# A Minibinder Against Prefoldin Subunit 2: Recognition Along a Helix and a Strand

An arginine stood out at one end of the site on prefoldin subunit 2, a chaperone subunit from spiders of the family Nephilidae. It sat on a short strand, offering a partner both a positive charge and a stretch of backbone for hydrogen bonding. Much of the remaining site ran along a helical surface of mixed charged and nonpolar residues.

The target sequence, possibly one domain of the protein, was: MSEPTAQGKKFFQHSRQEIMKKFEKLRQSQRRLYADLANLEIQLQEHREVIRTLKSCNPSQKCFHSLSDILMGRNVQDMFPILLKEKDTLEKRLENLRKRIDEKSREVQDFQSTYNIRVISEQQT

The starting binder, 64 residues long, was: MTNKEKIEVAKELQKLNKELQLAAMKAAGIGNIAAYKRAKKEFSKTNKALIDLIFDLQKPEFVD

Co-folded model of the target and the binder:
């Protein structure tokens, strides 16, 4: 593996502006992943709360001011397996998203090291 | 907006996020799906605005 490419060994022939554009795209991807994470976390917490609440309900009771067609006309007993399966799916999606966030964070760190970029906070008005 | 003003807005968005998360959990607990969907939608908007603002406050530059 011969390694330094021409771009990695010398003053970068593409302008610093092009390098910064690529870094900003990486940061934008990272930003989207964090937004997706927050949305999944609230969905998962919602499912956990509904499941907890339904454990104290009468199994034949209709729990349905739920407005989806899937949940209308169902009782507590019928909803448990549906909600538990949805919770498992959300947990798997969350795990995969956290892996993607970790991978993106390494890409950002590697890019910063490669091109000597630092991030400074808020003190420029 | 100045950076000082952006920081104050970010603090207010964090506070609003916590309130919206609690509202969503309360709505889910009593089975109020319409209220849950509204709170979740507003949380998503507020969270995106917060993340965008945090990234705007952080400026990359080359180290010489």
């Amino acid at each position: 593996m011969s390694e330094p490419t021409a771009q990695g060994k010398k003053f970068f022939q593409h302008s610093r502006q092009e390098i910064m554009k690529k870094f900003e795209k990486l940061r934008q991807s990272q930003r989207r992943l964090y937004a997706d994470l927050a949305n999944l976390e609230i969905q998962l917490q919602e499912h956990r709360e509904v499941i907890r609440t339904l454990k104290s309900c009468n199994p034949s009771q209709k729990c349905f001011h739920s407005l989806s067609d899937i949940l209308m006309g169902r009782n507590v007993q019928d909803m448990f397996p549906i909600l538990l399966k949805e919770k498992d799916t959300l947990e798997k999606r969350l795990e995969n998203l956290r892996k993607r966030i970790d991978e993106k964070s390494r890409e950002v760190q590697d890019f910063q090291s490669t091109y000597n970029i630092r991030v400074i906070s808020e003190q420029q008005t | 907006m100045t950076n000082k003003e952006k920081i104050e807005v970010a603090k207010e968005l964090q506070k609003l996020n916590k309130e919206l998360q609690l509202a969503a959990m309360k709505a889910a607990g009593i089975g109020n799906i319409a209220a849950y969907k509204r709170a979740k939608k507003e949380f998503s908007k507020t969270n995106k605005a917060l993340i965008d603002l945090i990234f705007d406050l952080q400026k990359p530059e080359f180290v010489d």

Every structure and verdict on binding here came from computation, not experiment.

The binder laid two helices against the target and paired a short C-terminal strand with the target's strand around that arginine, R118. Each design made one swap in the parent sequence, meaning the best sequence found up to that point, and was compared with it.

## V9->I

Predicted affinity was essentially unchanged by V9->I. This position in the binder's first helix made no steady contact with the target as either valine or isoleucine, so the extra carbon had nothing across the interface to engage. Valine stayed.

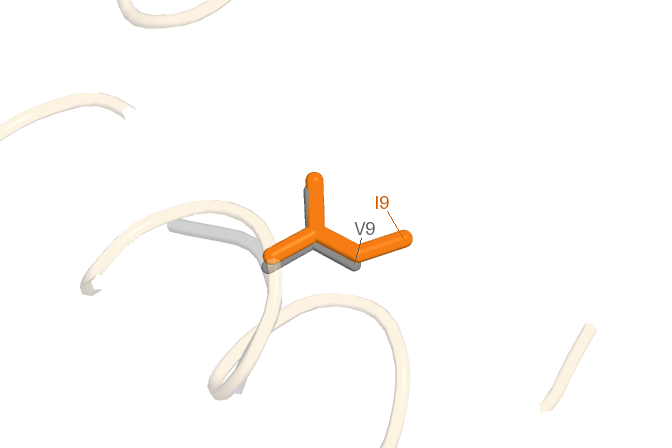
V9->I is shown with the old side chain in gray and the new in orange; target residues, blue in these close-ups, are too distant to appear here. Dashes in these pictures mark polar contacts in a single prediction; only those that persist from model to model count as bonds in the text.

## Q21->A

The swap Q21->A left the modelled interaction about as strong as before. In the first helix, Q21 had rested against target I42 and hydrogen-bonded to target Q45. Alanine kept only the I42 contact, while binder A28 picked up target L67. The hydrogen bond may have been worth little, as is common where water competes, or the new contact may have offset its loss. The swap was not kept.

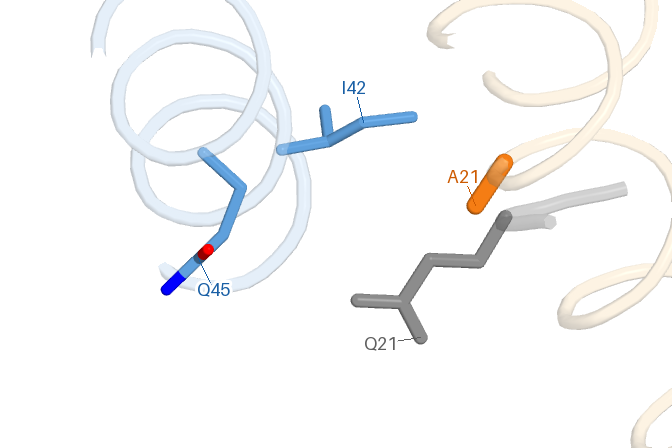
Q21->A is shown with target I42 and Q45.

## E61->D

By the score, E61->D was level with the parent sequence. E61, in the binder's strand, had a backbone hydrogen bond and a salt bridge with target R118, and lay against both R118 and I120. Aspartate, one carbon shorter, retained only the backbone bond. That suggested the strand pairing mattered more here than the side chain did. Glutamate remained.

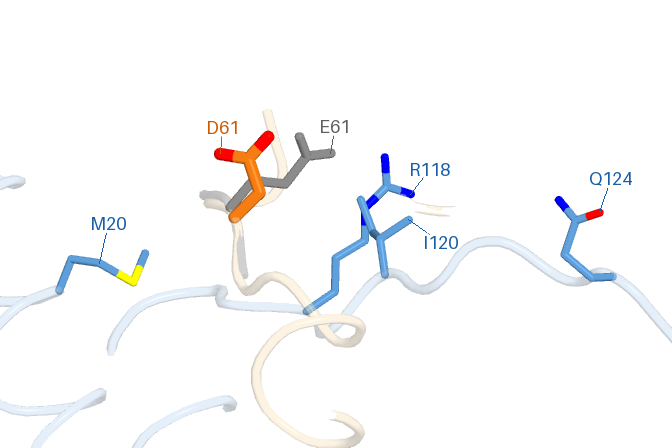
E61->D is shown with target M20, R118, I120 and Q124.

## M25->L

M25->L was expected to have little effect on affinity. From the first helix, methionine had stretched across target Q45, E46 and E49, whose side chains have nonpolar stems beneath their polar tips. The shorter, branched leucine gave up Q45 but still covered both glutamates, which was apparently enough. The parent sequence stood.

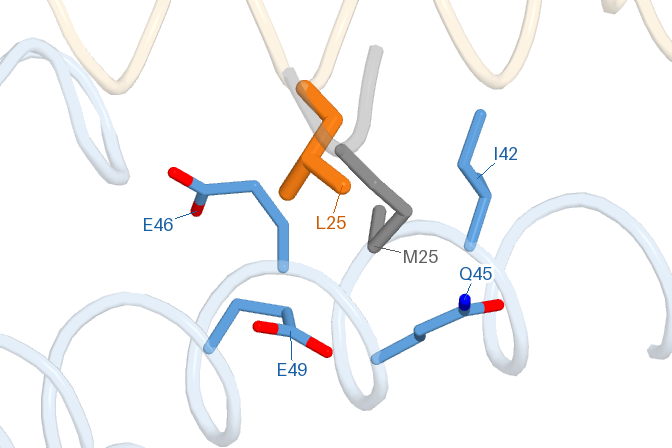
M25->L is shown with target I42, Q45, E46 and E49.

## I51->L

No real change in predicted binding followed I51->L. Isoleucine in the binder's second helix nestled against target R31, Y34 and A35, and leucine reached the same three residues. The patch seemed indifferent to where a side chain of this size branched. Isoleucine was retained.

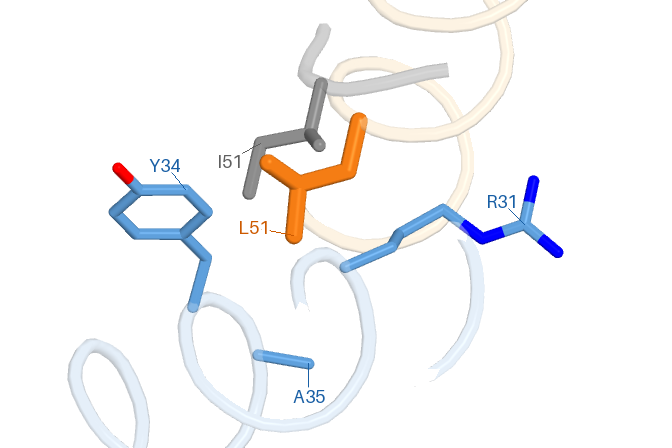
I51->L is shown with target R31, Y34 and A35.

## E61->S

With E61->S, the modelled interaction again held steady. Serine preserved the backbone bond to target R118 and replaced the salt bridge with a hydrogen bond, losing glutamate's packing against R118 and I120. Neither length nor negative charge therefore appeared necessary at this position, and the one contact common to all three variants belonged to the backbone. The swap was set aside.

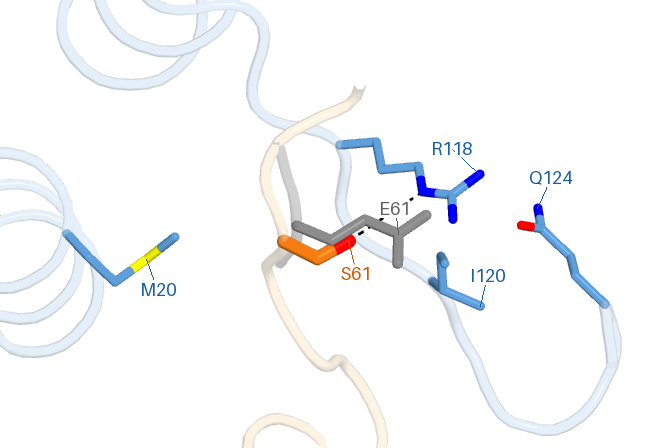
E61->S is shown with target M20, R118, I120 and Q124.

## Y36->R

Predicted affinity was far higher with Y36->R. Tyrosine, in the second helix, had simply leaned on target E46. Arginine kept that contact, formed a salt bridge with E46, touched target L67 and donated a hydrogen bond to the backbone of target S66. One turn along the helix, binder K40 also gained packing and a salt bridge with E46.

The likely explanation was charge complementarity combined with reach. Target E46 and E49 made this surface acidic, and a long cationic side chain could pair with a carboxylate while also contacting the neighboring loop. This design became the parent sequence.

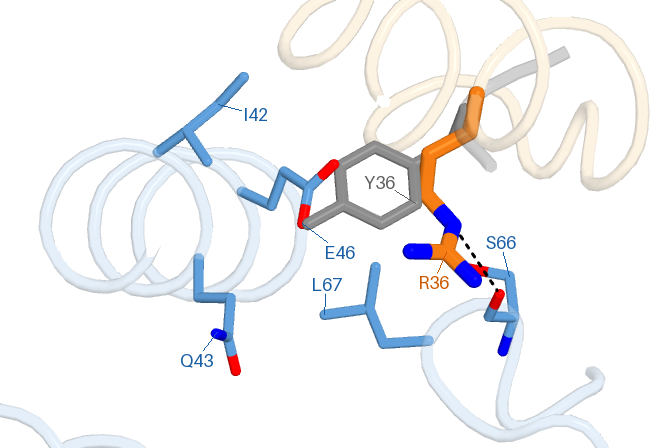
Y36->R is shown with target I42, Q43, E46, S66 and L67.

## Q14->M

The design carrying Q14->M scored about the same as its new parent sequence. Neither side chain at this first-helix position held a steady contact with the target, so the added hydrophobicity found no use at the interface. A salt bridge between binder K37 and target D69 disappeared without evident cost. Glutamine was left in place.

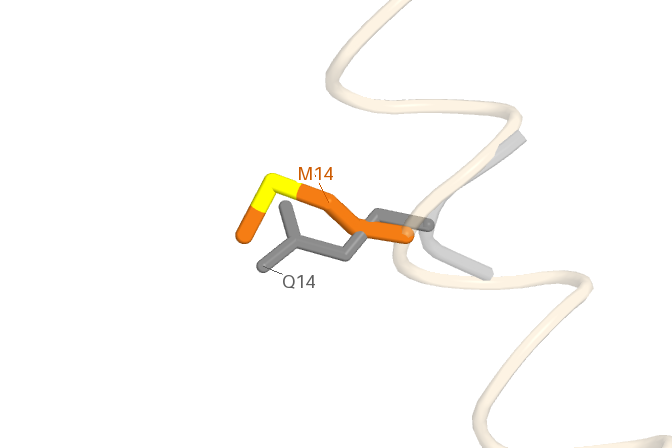
Q14->M is shown with no target residue near enough to draw.

## I51->V

The modelled interaction got weaker with I51->V. Valine still touched target R31 but fell short of Y34 and A35, and a hydrogen bond gained between binder Q21 and target Q45 did not make up the difference. Since leucine had earlier matched isoleucine, size looked more important than branching: one carbon fewer left the patch underfilled. The swap was dropped.

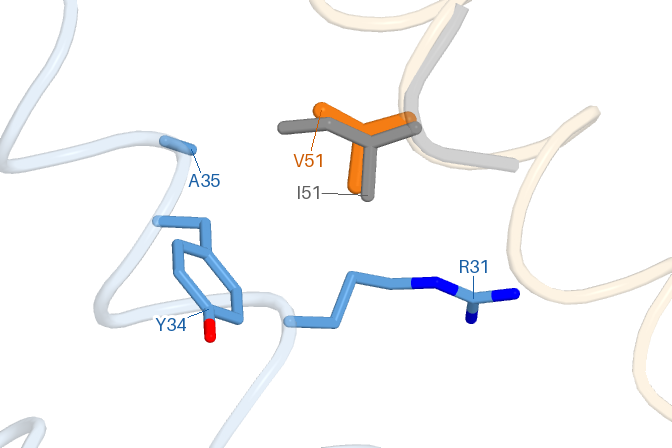
I51->V is shown with target R31, Y34 and A35.

## T46->I

The swap T46->I, in the binder's second helix, was predicted to strengthen binding. Neither threonine nor isoleucine made steady contact with the target, so direct contacts did not explain the gain.

The changes lay elsewhere. Binder L22 settled against target I42 and Q45, and binder N3 reached target Q123. Meanwhile, binder Q21 and A24 left I42, and binder M25 left Q45. A more hydrophobic residue may have altered how the binder's helices sat together, and hence how the first one met the target. I46 joined R36 in the parent sequence.

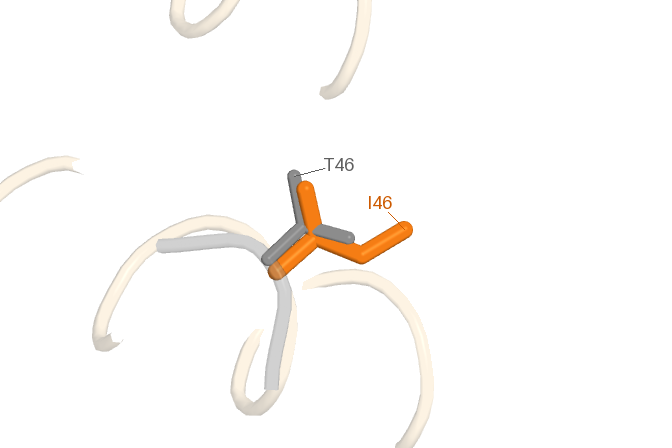
The binder's T46->I swap is shown with no target residue close enough to appear.

## R36->Q

R36->Q was expected to reduce affinity. In the current parent sequence, arginine formed salt bridges with both target E46 and E49. Glutamine touched and hydrogen-bonded to E46 alone, and binder L22 lost its hold on target I42 and Q45 as neighboring residues took over. Both neutral residues tried at position 36, tyrosine and glutamine, had now fared worse than arginine, supporting the inference that positive charge mattered. Arginine stayed.

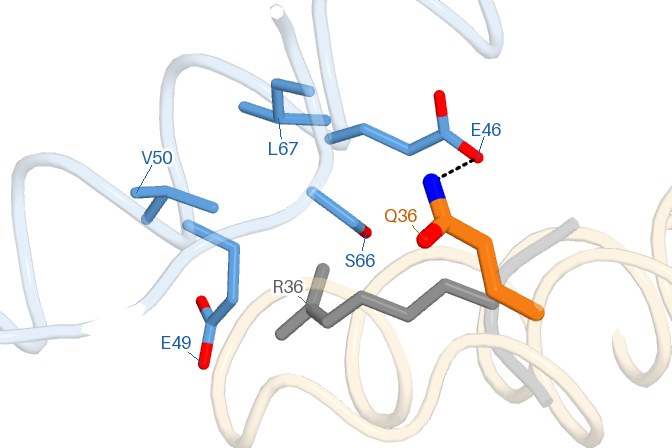
R36->Q is shown with target E46, E49, V50, S66 and L67.

## N3->Q

Although chemically modest, N3->Q was far inferior by the score. Near the start of the first helix, asparagine had fitted against target S121 and Q123, whereas glutamine only grazed I120. Much farther away, binder K40 lost its salt bridge with target E46, and binder F43 lost target A38 and I42. New contacts from binder Q21 and Q58 did not compensate.

The longer amide may have disturbed the seating of the whole binder, though the local contacts alone hardly explained so large a drop. The swap was discarded.

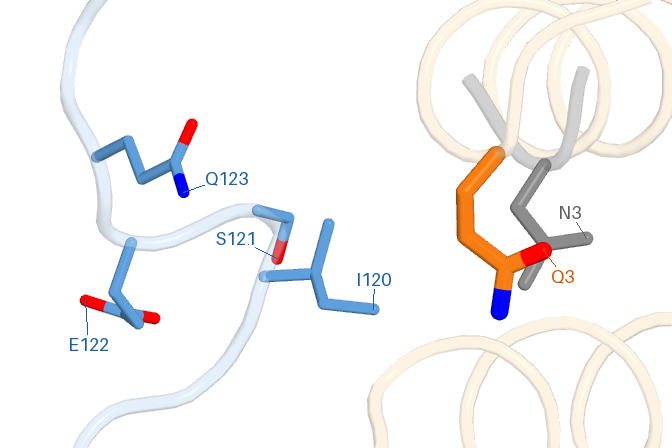
N3->Q is shown with target I120, S121, E122 and Q123.

## F62->H

The modelled interaction got much weaker with F62->H. From the binder's strand, phenylalanine had occupied a largely nonpolar cluster formed by target R16, I19, M20 and I117. Histidine made no steady contact, and the binder shifted on the target. Binder E61 lost its R118 salt bridge and I120 contact, and binder N3 lost target Q123.

Histidine's ring is smaller and more polar, and it probably could not replace phenylalanine as a hydrophobic anchor. F62 was retained.

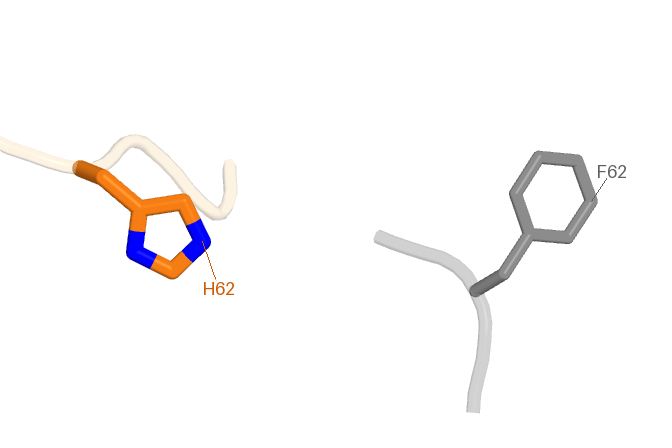
F62->H is shown with the old binder laid onto the new pose and no target residue near enough to draw.

## K59->G

Predicted affinity was lower after K59->G. Lysine's contribution had been a backbone hydrogen bond to target I120, yet glycine held no steady contact at all. Binder N3 and F43 also lost contacts, while I7, Q21 and Q58 gained some.

Glycine has the backbone groups needed for that bond, but it is flexible and a poor strand former. The lysine side chain had plausibly helped by holding the backbone in an extended shape. The parent sequence was unchanged.

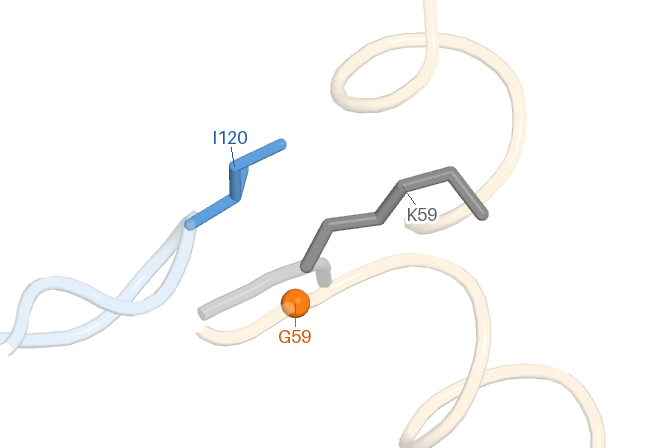
K59->G is shown with target I120.

## F43->V

F43->V was predicted to weaken binding sharply. Phenylalanine in the second helix had spanned target A38 and I42, but valine reached only I42. Binder L22 and M25 both lost I42 as well, with M25 moving onto target Q45 and E49.

The large ring probably filled the space over the small alanine and supported a nonpolar cluster around I42. Valine's low helix propensity may have added to the cost. The swap was not adopted.

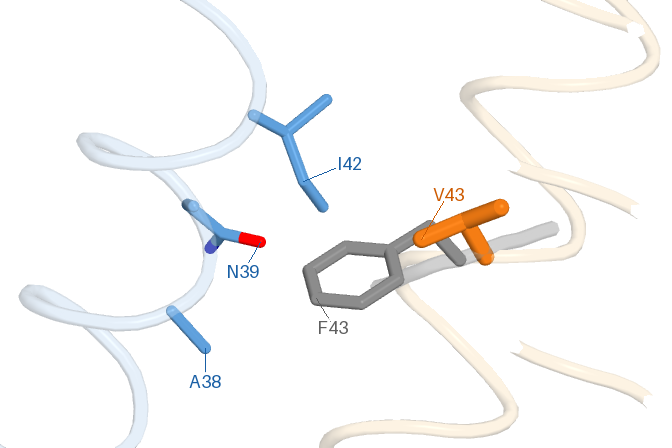
F43->V is shown with target A38, N39 and I42.

## I30->H

The I30->H design was inferior to the parent sequence by the score. In the loop between the binder's helices, isoleucine had lain against target T53 and L54, with its backbone hydrogen-bonded to target S66. Histidine kept none of these contacts, and the first helix rearranged around target I42. A flat, polar ring seemed a poor match for a patch that had accommodated an aliphatic side chain. Isoleucine remained.

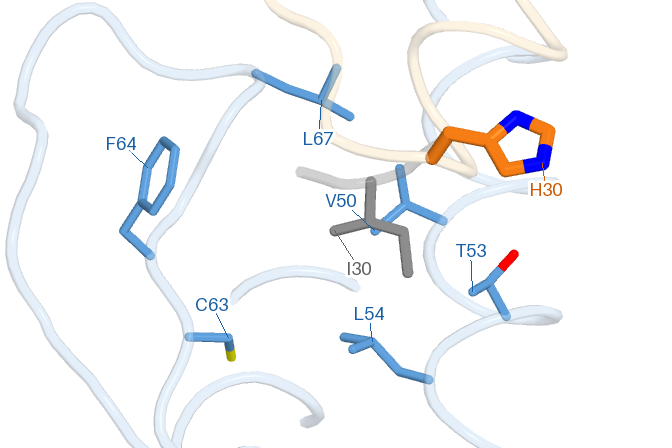
I30->H is shown with target V50, T53, L54, C63, F64 and L67.

## K4->S

K4->S made no appreciable difference to predicted affinity. Lysine and serine alike only brushed target S121 from the start of the first helix. Binder N3 lost its contact with target Q123 without penalty, which suggested that this contact alone had not accounted for the drop seen with N3->Q. Lysine was kept.

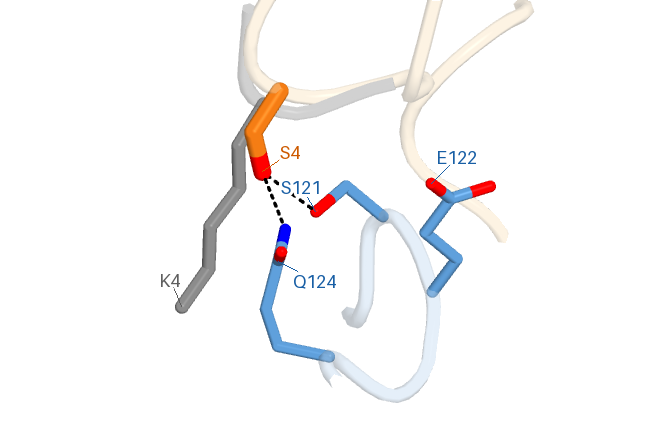
K4->S is shown with target S121, E122 and Q124.

## V63->I

Modelled binding was neither stronger nor weaker with V63->I. Just beyond the binder's strand, valine formed a backbone hydrogen bond with target N116 and rested on N116 and R118. Isoleucine preserved all of this and also touched target I117. Both beta-branched residues apparently suited the extended backbone, and the added contact brought no clear benefit. Valine stayed.

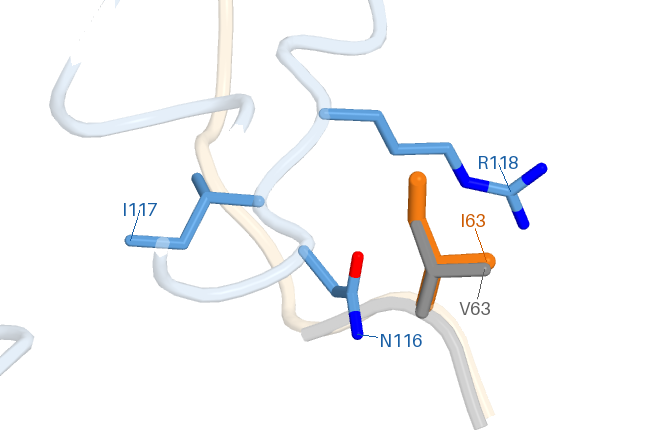
V63->I is shown with target N116, I117 and R118.

## D52->Y

D52->Y was expected to reduce affinity greatly. Aspartate in the second helix had formed a salt bridge with target R31, whereas tyrosine merely lay against it. Binder L22 and M25 also lost target I42, and binder K26 lost target E49, despite new contacts from binder Q21 and K40.

An aromatic ring can stack on arginine, but here it seemed a poor substitute for a countercharge, and its bulk may also have disturbed the fit. The swap was not carried forward.

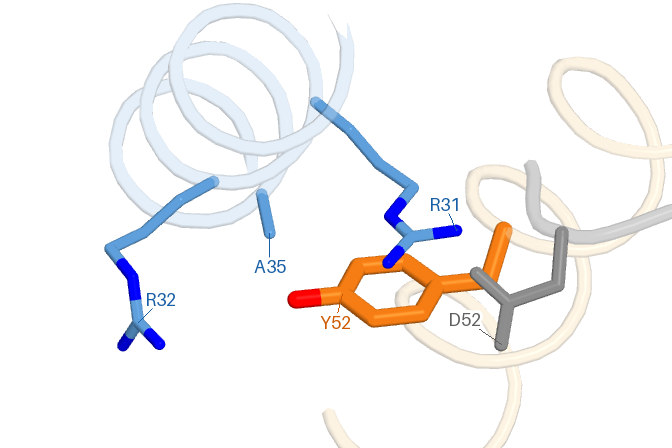
D52->Y is shown with target R31, R32 and A35.

## The resulting binder

The best design overall was Y36->R/T46->I. It was far superior to the starting binder by the score, and its interface was predicted with confidence.

Its sequence was: MTNKEKIEVAKELQKLNKELQLAAMKAAGIGNIAARKRAKKEFSKINKALIDLIFDLQKPEFVD

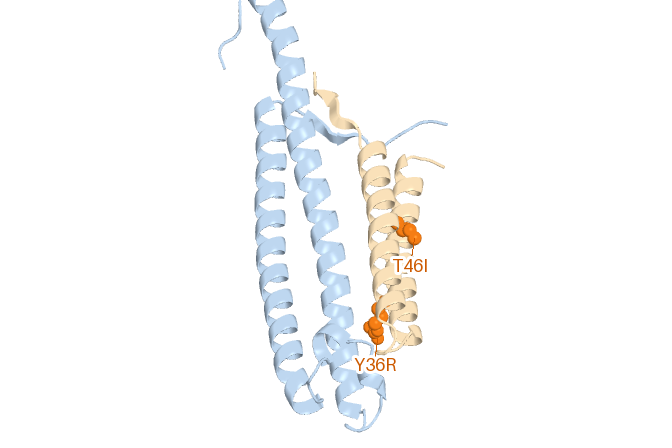
The final complex is shown with the target in pale blue, the binder in pale orange and the changed side chains, R36 and I46, as orange spheres.

## What the target asked of a binder

The predictions favored opposite charges at two places along the target helix. Arginine at binder position 36, accompanied by K40, suited the acidic patch of target E46 and E49, while aspartate at binder position 52 suited target R31. Neutral residues fared worse at both 36 and 52.

They also favored well-filled nonpolar contacts: binder F62 among target R16, I19, M20 and I117; binder F43 over target A38 and I42; and binder I30 against target T53 and L54. Position 51 needed a side chain the size of isoleucine or leucine to reach target Y34 and A35. Isoleucine at binder position 46 helped, apparently indirectly.

Along the target strand, the models favored backbone pairing from binder positions 59, 61 and 63, with latitude in the side chain at 61. Positions 4, 9, 14, 21, 25 and 63 also tolerated the swaps tried. The changes to avoid, by these predictions, were shrinking the nonpolar anchors or making them polar, removing the charges at 36 and 52, placing glycine in the strand, and lengthening N3 to glutamine.